Researcher: The target is a UDP N-acetylglucosamine O-acyltransferase C-terminal domain-containing protein from Bacteroidota: MNLAGHITIDDYAILGGLTAVHQFVQIGRHVMVGGGSLVMKDVPHYVKAARNPLSYEGVNSIGLRRRGFTQEQINNIHEIYRYLFIKNSNISQGLKMVQAELPDTAEKDEIVQFIMASQRGIMKGYHSTIS

The starting design is an 89-residue minibinder: DLNRLLTLEQVEEVLERLFEGLGDIISPELEFEFIWALDKAIDKNGNVISAREVLEILERVGVEFGLSPEDRERLRRAAKRIIDEVLSQ

Co-folded model of the target and the binder:
């Protein structure tokens, strides 16, 4: 794993082997980054990320379960990311809809704050192209 | 029965018991790869996964990351036993 200066990697994040992370990138809690990745954008809490460009690969559900998250918490996180990356045209619209429509939870608050604070921007959502 | 479905919670239990029981052959790097592949499969299958597919994934990842045939047989036997036990609870 190659780390540039001023990188933030939050609790329980795991980076696969030979992953390179650009400076000033923030990697959220409970993230899994696939091996051989190049991380140029911020990776929000609770997700799996892989491919080039780095993209959303679903919620790190097994990792969350292992750390005591309930199925309800995990389901809520899945719904948040469905709004952010799948249901809406872009992350800004998704963020508005998450805040307007989804229940208030600690996980939602953390994800929203992470995205709003991001300076480098958030990694890409799900892509149809398979590598 | 290989057609029985496991939930996310059940898969997590299976993995925890495998990692505890087979730490001599399952490195942290291999743990990562098992978790990655199973998590992706569960997501694809709508939050469930068959016992058959769990075993197939463990075998495939074990081959990819260099477990010997002997170690893969230990893994398969332990995984099958643990899955049966978890599904019986």
């Amino acid at each position: 794993m190659n780390l540039a200066g001023h990188i933030t990697i939050d609790d329980y994040a795991i980076l696969g082997g030979l992953t390179a992370v650009h400076q000033f990138v923030q990697i959220g809690r409970h993230v899994m980054v696939g091996g051989g990745s190049l991380v140029m954008k911020d990776v929000p809490h609770y997700v799996k990320a892989a491919r080039n460009p780095l993209s959303y690969e679903g919620v790190n559900s097994i990792g969350l379960r292992r750390r005591g998250f309930t199925q309800e918490q995990i389901n809520n996180i899945h719904e948040i990311y469905r709004y952010l990356f799948i249901k809406n045209s872009n992350i800004s619209q998704g963020l508005k809809m998450v805040q307007a429509e989804l229940p208030d939870t600690a996980e939602k608050d953390e994800i929203v704050q992470f995205i709003m604070a991001s300076q480098r921007g958030i990694m890409k959502g799900y892509h149809s192209t398979i590598s | 029965d290989l057609n029985r479905l496991l939930t996310l919670e059940q898969v997590e239990e299976v993995l925890e018991r495998l990692f505890e029981g087979l730490g001599d052959i399952i490195s942290p790097e291999l743990e990562f790869e098992f978790i990655w592949a199973l998590d992706k499969a569960i997501d694809k299958n709508g939050n469930v996964i068959s016992a058959r597919e769990v075993l197939e994934i463990l075998e495939r990842v074990g081959v990819e990351f260099g477990l010997s045939p002997e170690d893969r047989e230990r893994l398969r036997r332990a995984a099958k036993r643990i899955i049966d036990e978890v599904l019986s609870q």

How does it sit?

Modeller: Its first helix lies against target I62, R65 and R66. On its second helix, F32 and W36 cover a patch around target M32, while D39 meets target K48 and the backbone of S61 and I62. All structures and binding changes here are computed predictions, not observations. Each step mutates the parent, the best design so far, and only improvements carry forward.

Researcher: Binder L8 rests against target S61, I62 and I74, and binder E9 forms a salt bridge with target R65. Does L8Q/E9D raise, lower or preserve binding?

Modeller: It lowers predicted binding sharply, leaving no reliable pose. Glutamine puts a polar group against two isoleucines, and aspartate shortens the reach to the arginine. Either could be responsible.

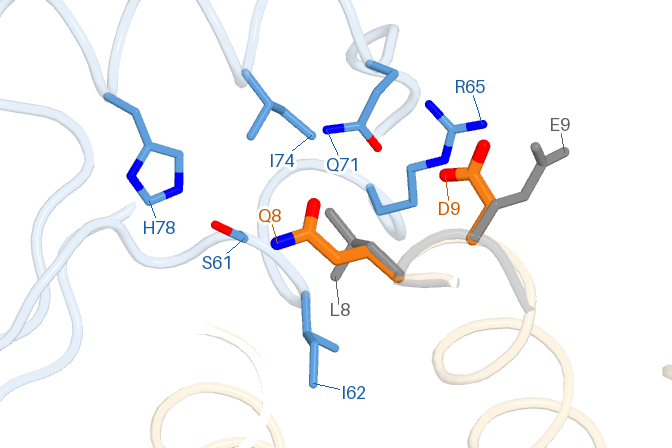
L8Q/E9D overlaid on the parent's pose near target S61, I62, R65 and I74, with old side chains gray, new ones orange and target residues blue. Each close-up shows one of several predicted models, with close polar atoms joined by dashes; a bond that most other predictions lack is treated as absent in the text.

Researcher: Binder F19 contacts target R66, and binder L38 grazes target I62. Is F19Q/L38R better, worse or equivalent?

Modeller: A far worse binder in the prediction, with no dependable placement. Replacing two hydrophobic residues with polar ones may disturb the binder's own packing, and R38 adds positive charge near an already positive surface.

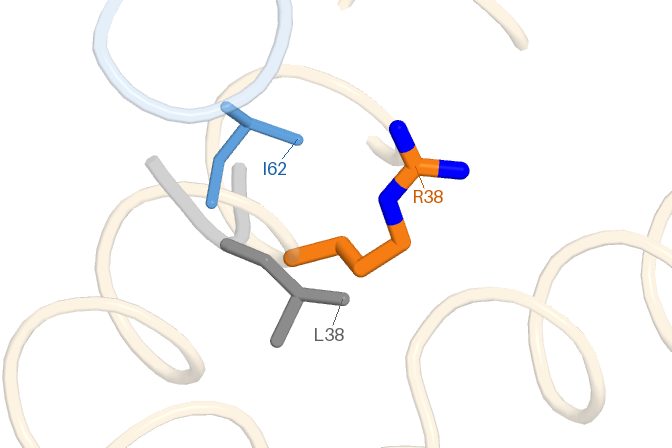
L38R beside target I62.

Researcher: Binder E9 and E12 meet target R65, with E12 also on R66. Binder L15 touches target I62, and D39 hydrogen-bonds to the target backbone. Does E9M/E12R/L15N/D39P hold on more tightly?

Modeller: Seemingly not; its predicted grip loosens greatly, and its position becomes uncertain. Plausible causes include arginine facing arginines, lost hydrophobic contact and proline within a helix.

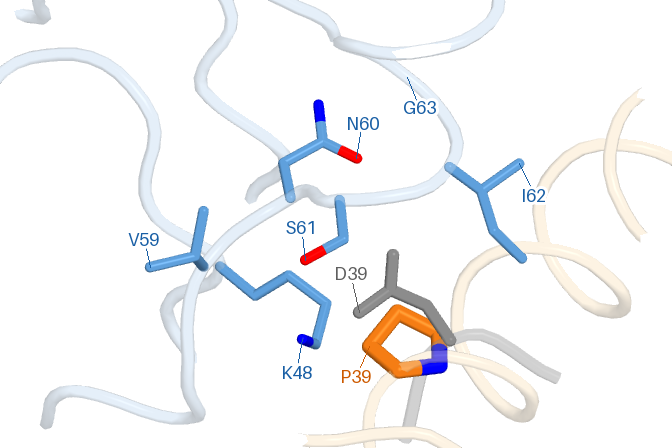
D39P overlaid on the parent's pose near target K48, N60, S61 and I62.

Researcher: Binder F32 covers target I14, G16 and M32, while binder D39 pairs with target K48 alongside its backbone bonds. What happens with F32L/D39P?

Modeller: Predicted binding gets much weaker, and no clear pose emerges. Leucine offers less surface than the ring, while proline cannot make aspartate's hydrogen bonds and probably strains the second helix.

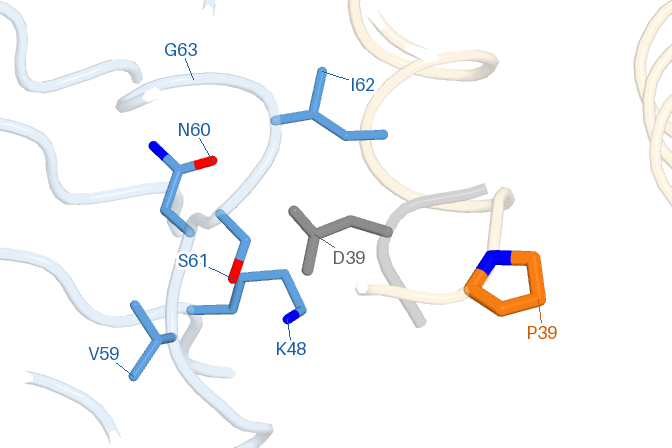
D39P superimposed on the parent's pose beside target K48 and V59 through G63.

Researcher: Binder I35 sits among target M32, I62 and R66, one turn from binder D39 and its polar contacts. Does I35F/D39I raise, lower or preserve binding?

Modeller: It lowers computed binding steeply, without a trustworthy structure to inspect. Isoleucine's side chain can form neither a salt bridge nor hydrogen bonds, and phenylalanine may crowd position 35.

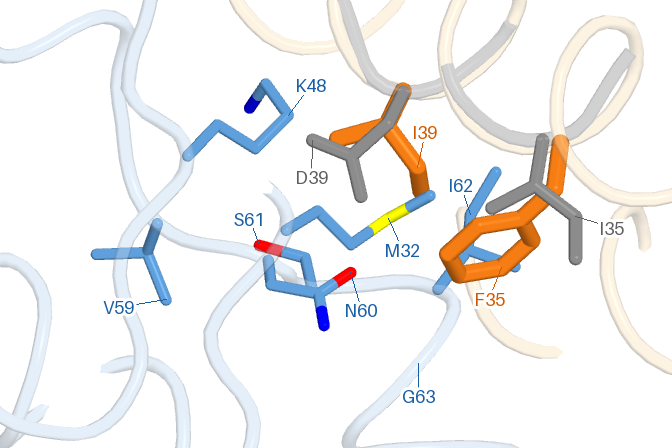
I35F/D39I overlaid on the parent's pose near target M32, K48, S61 and I62.

Researcher: Binder I35 has those same three neighbours, and binder N47, in a loop, brushes target Q71 and N75. How does I35D/N47M rate: better, worse or equivalent?

Modeller: A better binder by prediction, so it becomes the parent. D35 trades hydrophobic packing for a salt bridge with target R66, and binder E12 gains one there too. Binder F19 loses its packing against that arginine, and W36 its contact with target V33. M47 only skims target S61, Q71, I74 and H78. Charge pairing is a plausible explanation, though neither mutation appears alone.

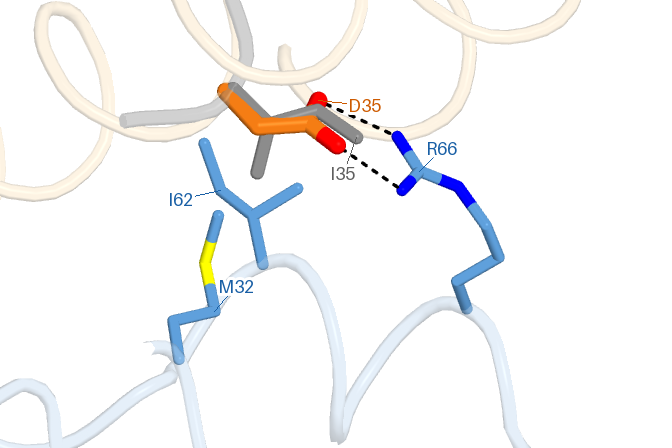
I35D among target M32, I62 and R66.

Researcher: Binder E9 and E12 now form salt bridges with target R65 and R66, respectively. Does E9S/E12F hold on more tightly?

Modeller: Seemingly not; its modelled grip loosens. S9 hydrogen-bonds to target R65 and F12 lies against both arginines, but both salt bridges disappear. These neutral contacts apparently fail to compensate for removing two acids together.

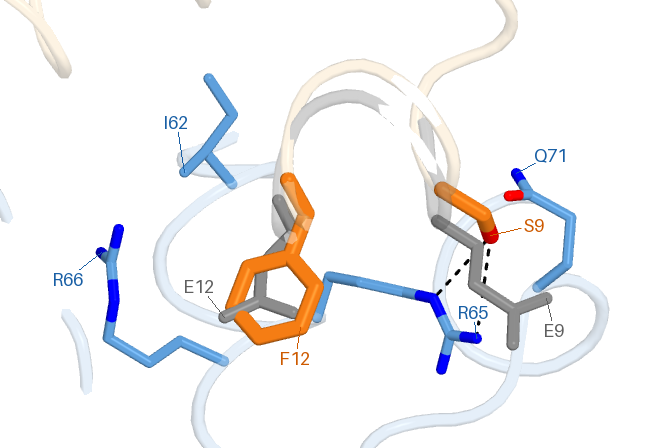
E9S/E12F near target I62, R65 and R66.

Researcher: Binder K40 sits near the like charge of target R51, and binder D43 lightly touches target G58, V59 and H78. What happens with K40D/D43E?

Modeller: Nothing really; predicted binding is roughly unchanged, and the parent stays. D40 removes the like-charge pairing and grazes target K48. E43 forms a salt bridge with that lysine and hydrogen-bonds to target H78 and the V59 backbone. The contacts look richer, so they don't explain the flat result.

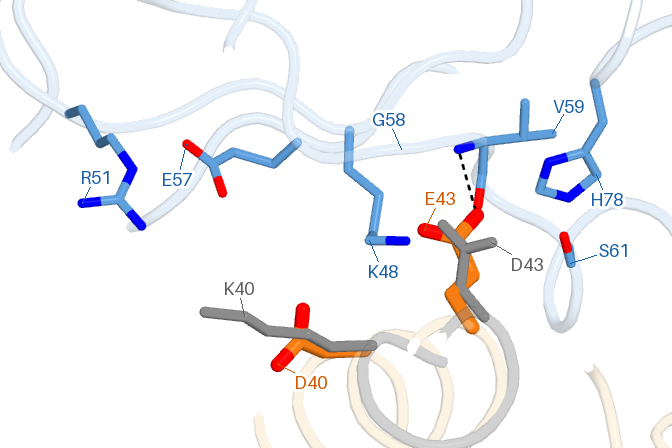
K40D/D43E near target K48, R51, V59 and H78.

Researcher: Binder E9 pairs with target R65, and binder F32 now covers target I14, G16, M32 and G34. Does E9L/F32T raise, lower or preserve binding?

Modeller: It lowers expected binding greatly, and the binder cannot be placed reliably. Leucine gives up the charge pair. Threonine is probably too small and polar for a patch whose glycines leave room for a broad ring.

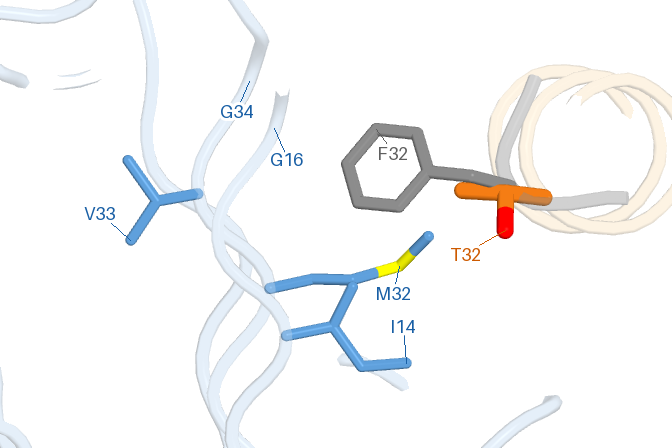
F32T against target I14, G16, M32 and G34.

Researcher: Binder L8 contacts target S61, I62, R65 and I74, with binder F32 on that same patch. Is L8P/F32Y better, worse or equivalent?

Modeller: A far worse binder as modelled, with no settled pose. Proline may distort the first helix, and tyrosine may bury a hydroxyl without a partner. The pair cannot tell us whether tyrosine alone is tolerated.

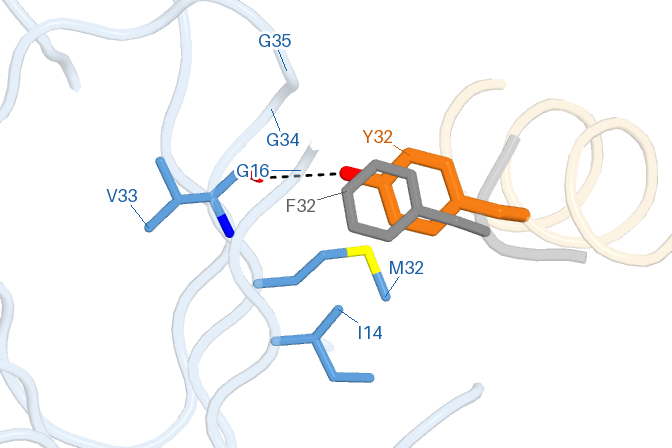
F32Y against target I14, G16, M32 and G34.

Researcher: Binder L8 lies on target I62, and binder E12 pairs with target R66. Binder K40 and D43 sit near target R51 and H78. Does L8F/E12S/K40R/D43N hold on more tightly?

Modeller: Seemingly not; its computed grip is much looser, and its contacts are uncertain. Phenylalanine may be too bulky at position 8, while losing two acids probably reduces attraction to this positive surface.

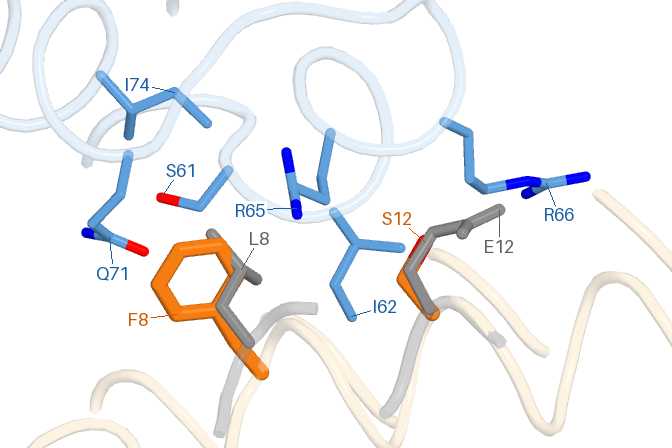
L8F/E12S near target S61, I62, R65, R66 and I74.

Researcher: Binder E12 pairs with target R66, which binder F19 grazes. Binder D39 engages target K48 and the backbone, and binder K40 remains near target R51. What happens with E12V/F19Y/D39N/K40D?

Modeller: Predicted binding improves, and all four mutations enter the parent. V12 loses a salt bridge but touches target I62 as well as both arginines, while Y19 still only grazes target R66. N39 gives up its salt bridge, keeps the backbone bonds to target S61 and I62, and adds one to V59, plausibly because an amide donates as well as accepts hydrogen bonds. D40 removes the like-charge pairing, and binder D43 gains a hydrogen bond to target S61. No single mutation can claim the gain.

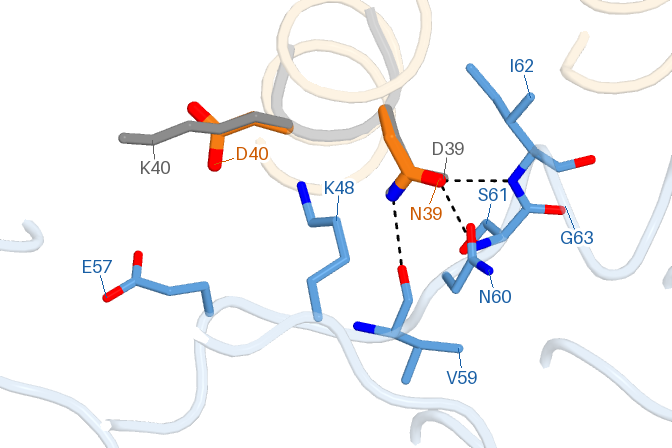
D39N/K40D near target K48, E57, V59, S61 and I62.

Researcher: Binder V11 just reaches target I62, and binder L15 rests against it. Does V11M/L15Y raise, lower or preserve binding?

Modeller: It lowers predicted binding substantially. M11 remains marginal, and Y15 contacts target R66 instead of I62. Binder N39 loses its bond to target V59 while gaining one to N60. Reduced hydrophobic cover on target I62 may outweigh the gains, which include a salt bridge from binder E31 to target R66.

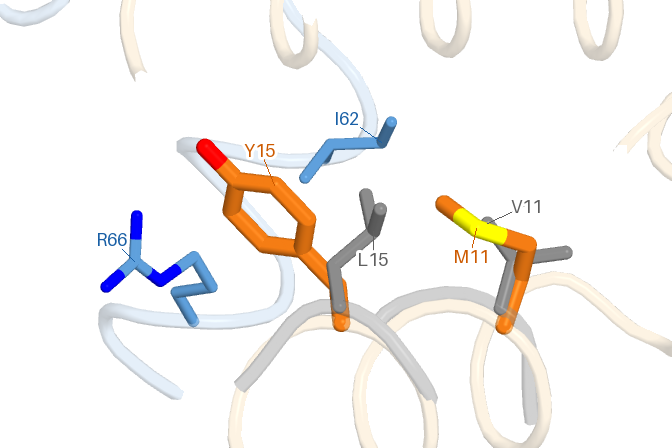
V11M/L15Y beside target I62 and R66.

Researcher: Binder E16 forms a salt bridge with target R66, and binder N39 bonds to the backbone of target V59, S61 and I62. Is E16L/N39D better, worse or equivalent?

Modeller: A worse binder, by prediction. L16 touches target R66 without pairing charges, although binder E31 picks up a bridge there. D39 recovers the bridge to target K48 but loses the V59 bond, and binder D43 lets go of target S61. This fits a preference for the amide, though losing E16 could also account for it.

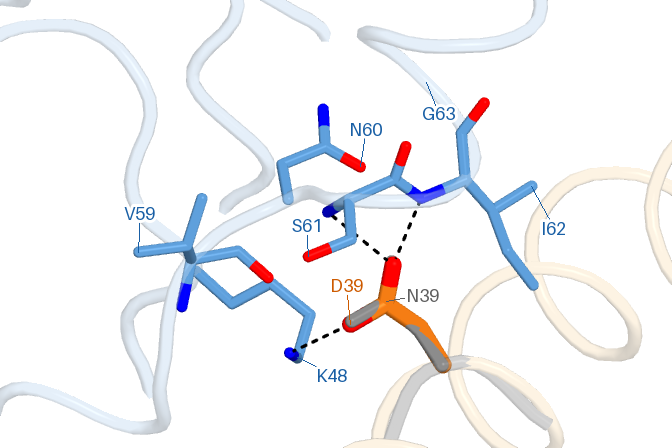
N39D beside target K48, V59, S61 and I62.

Researcher: Binder E9 pairs with target R65, binder V12 and I42 touch target I62, and binder D40 brushes target K48 and E57. Does E9A/V12E/D40K/I42L hold on more tightly?

Modeller: Seemingly not; its predicted grip stays similar, so the parent is kept. A9 loses the bridge to target R65 as E12 restores one to R66. K40 grazes target K48, which binder D43 now pairs with, and L42 still meets target I62. Gains may offset losses, including binder N39's bond to target V59.

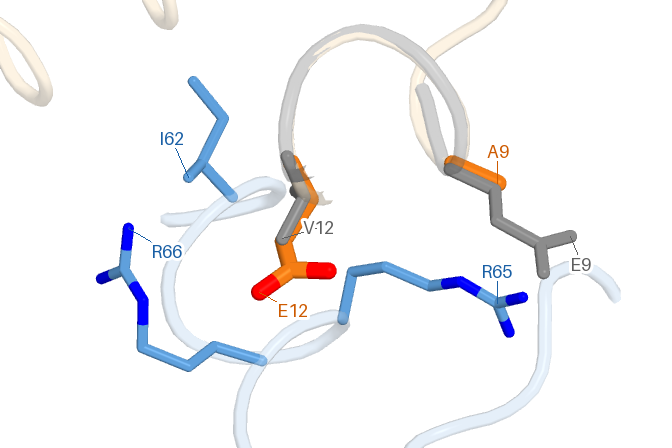
E9A/V12E near target I62, R65 and R66.

Researcher: Binder L38 skims target I62, next to binder N39 and its backbone bonds. What happens with L38F/N39L?

Modeller: Modelled binding gets much weaker. F38 still hardly reaches target I62. L39 keeps the same packing neighbours but loses the hydrogen bonds, and binder L15 comes off target I62. Covering backbone polar groups without satisfying them is probably costly, though the ring may also disturb packing.

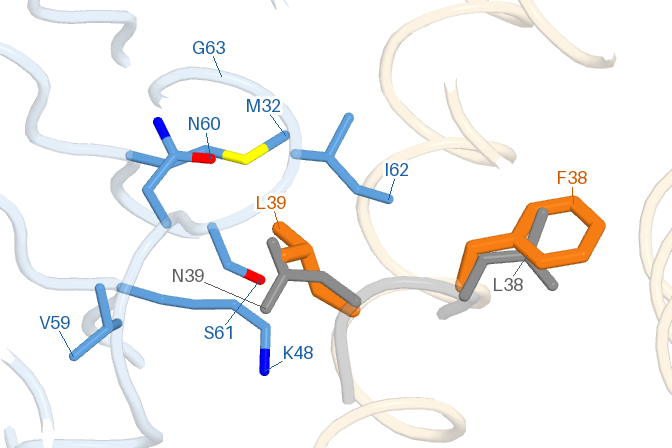
L38F/N39L near target K48, V59, N60, S61 and I62.

Researcher: Binder V12 and I42 contact target I62, binder E16 pairs with target R66, and binder F32 covers target I14, G16 and M32. Does V12A/E16P/F32L/I42M raise, lower or preserve binding?

Modeller: It lowers computed binding a great deal. M42 keeps target I62, but A12 no longer reaches it. P16 loses the salt bridge and may bend the helix. L32 retains only target I14, suggesting that leucine cannot span the patch, though its share of the loss is unknown.

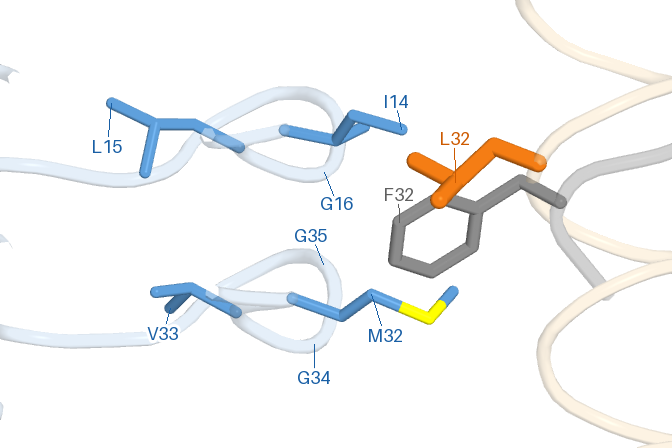
F32L against target I14, G16 and M32.

Researcher: Binder L8 touches target S61, I62 and R65. Binder E16, F32 and N39 hold the target's R66, M32 patch and backbone, respectively. Is L8A/E16L/F32Y/N39E better, worse or equivalent?

Modeller: A far worse binder in the prediction, lacking a credible pose. Alanine offers less packing, leucine removes a charge, tyrosine adds a hydroxyl, and glutamate may be too long for the backbone site. Their effects cannot be separated.

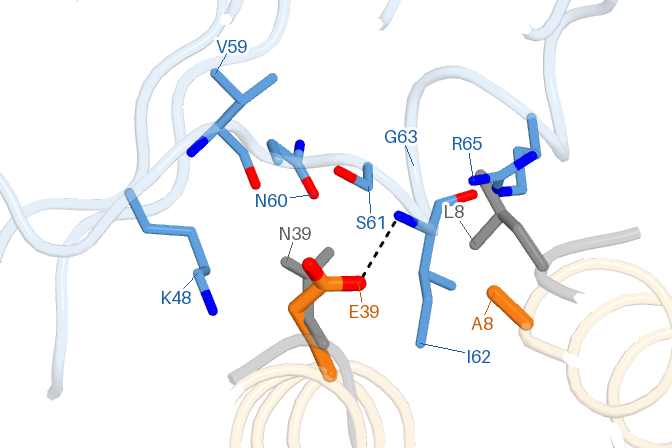
L8A/N39E near target K48, V59, S61, I62 and R65.

Researcher: Which design comes out best overall?

Modeller: The one carrying E12V/F19Y/I35D/D39N/K40D/N47M, predicted to bind far better than the start, with a confidently modelled interface: DLNRLLTLEQVVEVLERLYEGLGDIISPELEFEFDWALNDAIDKNGMVISAREVLEILERVGVEFGLSPEDRERLRRAAKRIIDEVLSQ

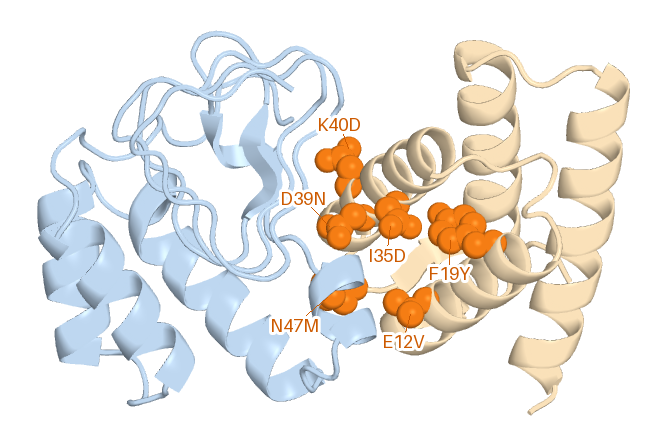
The final complex, with the target pale blue, the binder pale orange and side chains that differ from the start as orange spheres.

Researcher: What does this target want from a binder?

Modeller: The predictions favor aliphatic side chains around target I62, supplied by binder L8, V12, L15 and I42, and broad aromatic ones, F32 and W36, over the patch around target M32. They favor acids facing target R65 and R66, here binder E9, E16 and D35, with some freedom in where those charges sit. At binder position 39, they favor a short polar side chain that hydrogen-bonds to the target backbone: asparagine in the best design, with aspartate also fitting.

Because the mutations come in groups, these individual preferences remain inferences. The predictions argue against prolines in either contact helix, large rings at binder positions 8 and 15, smaller residues at 32, hydrophobic residues at 39, and stripping several acids from the face that meets the arginines.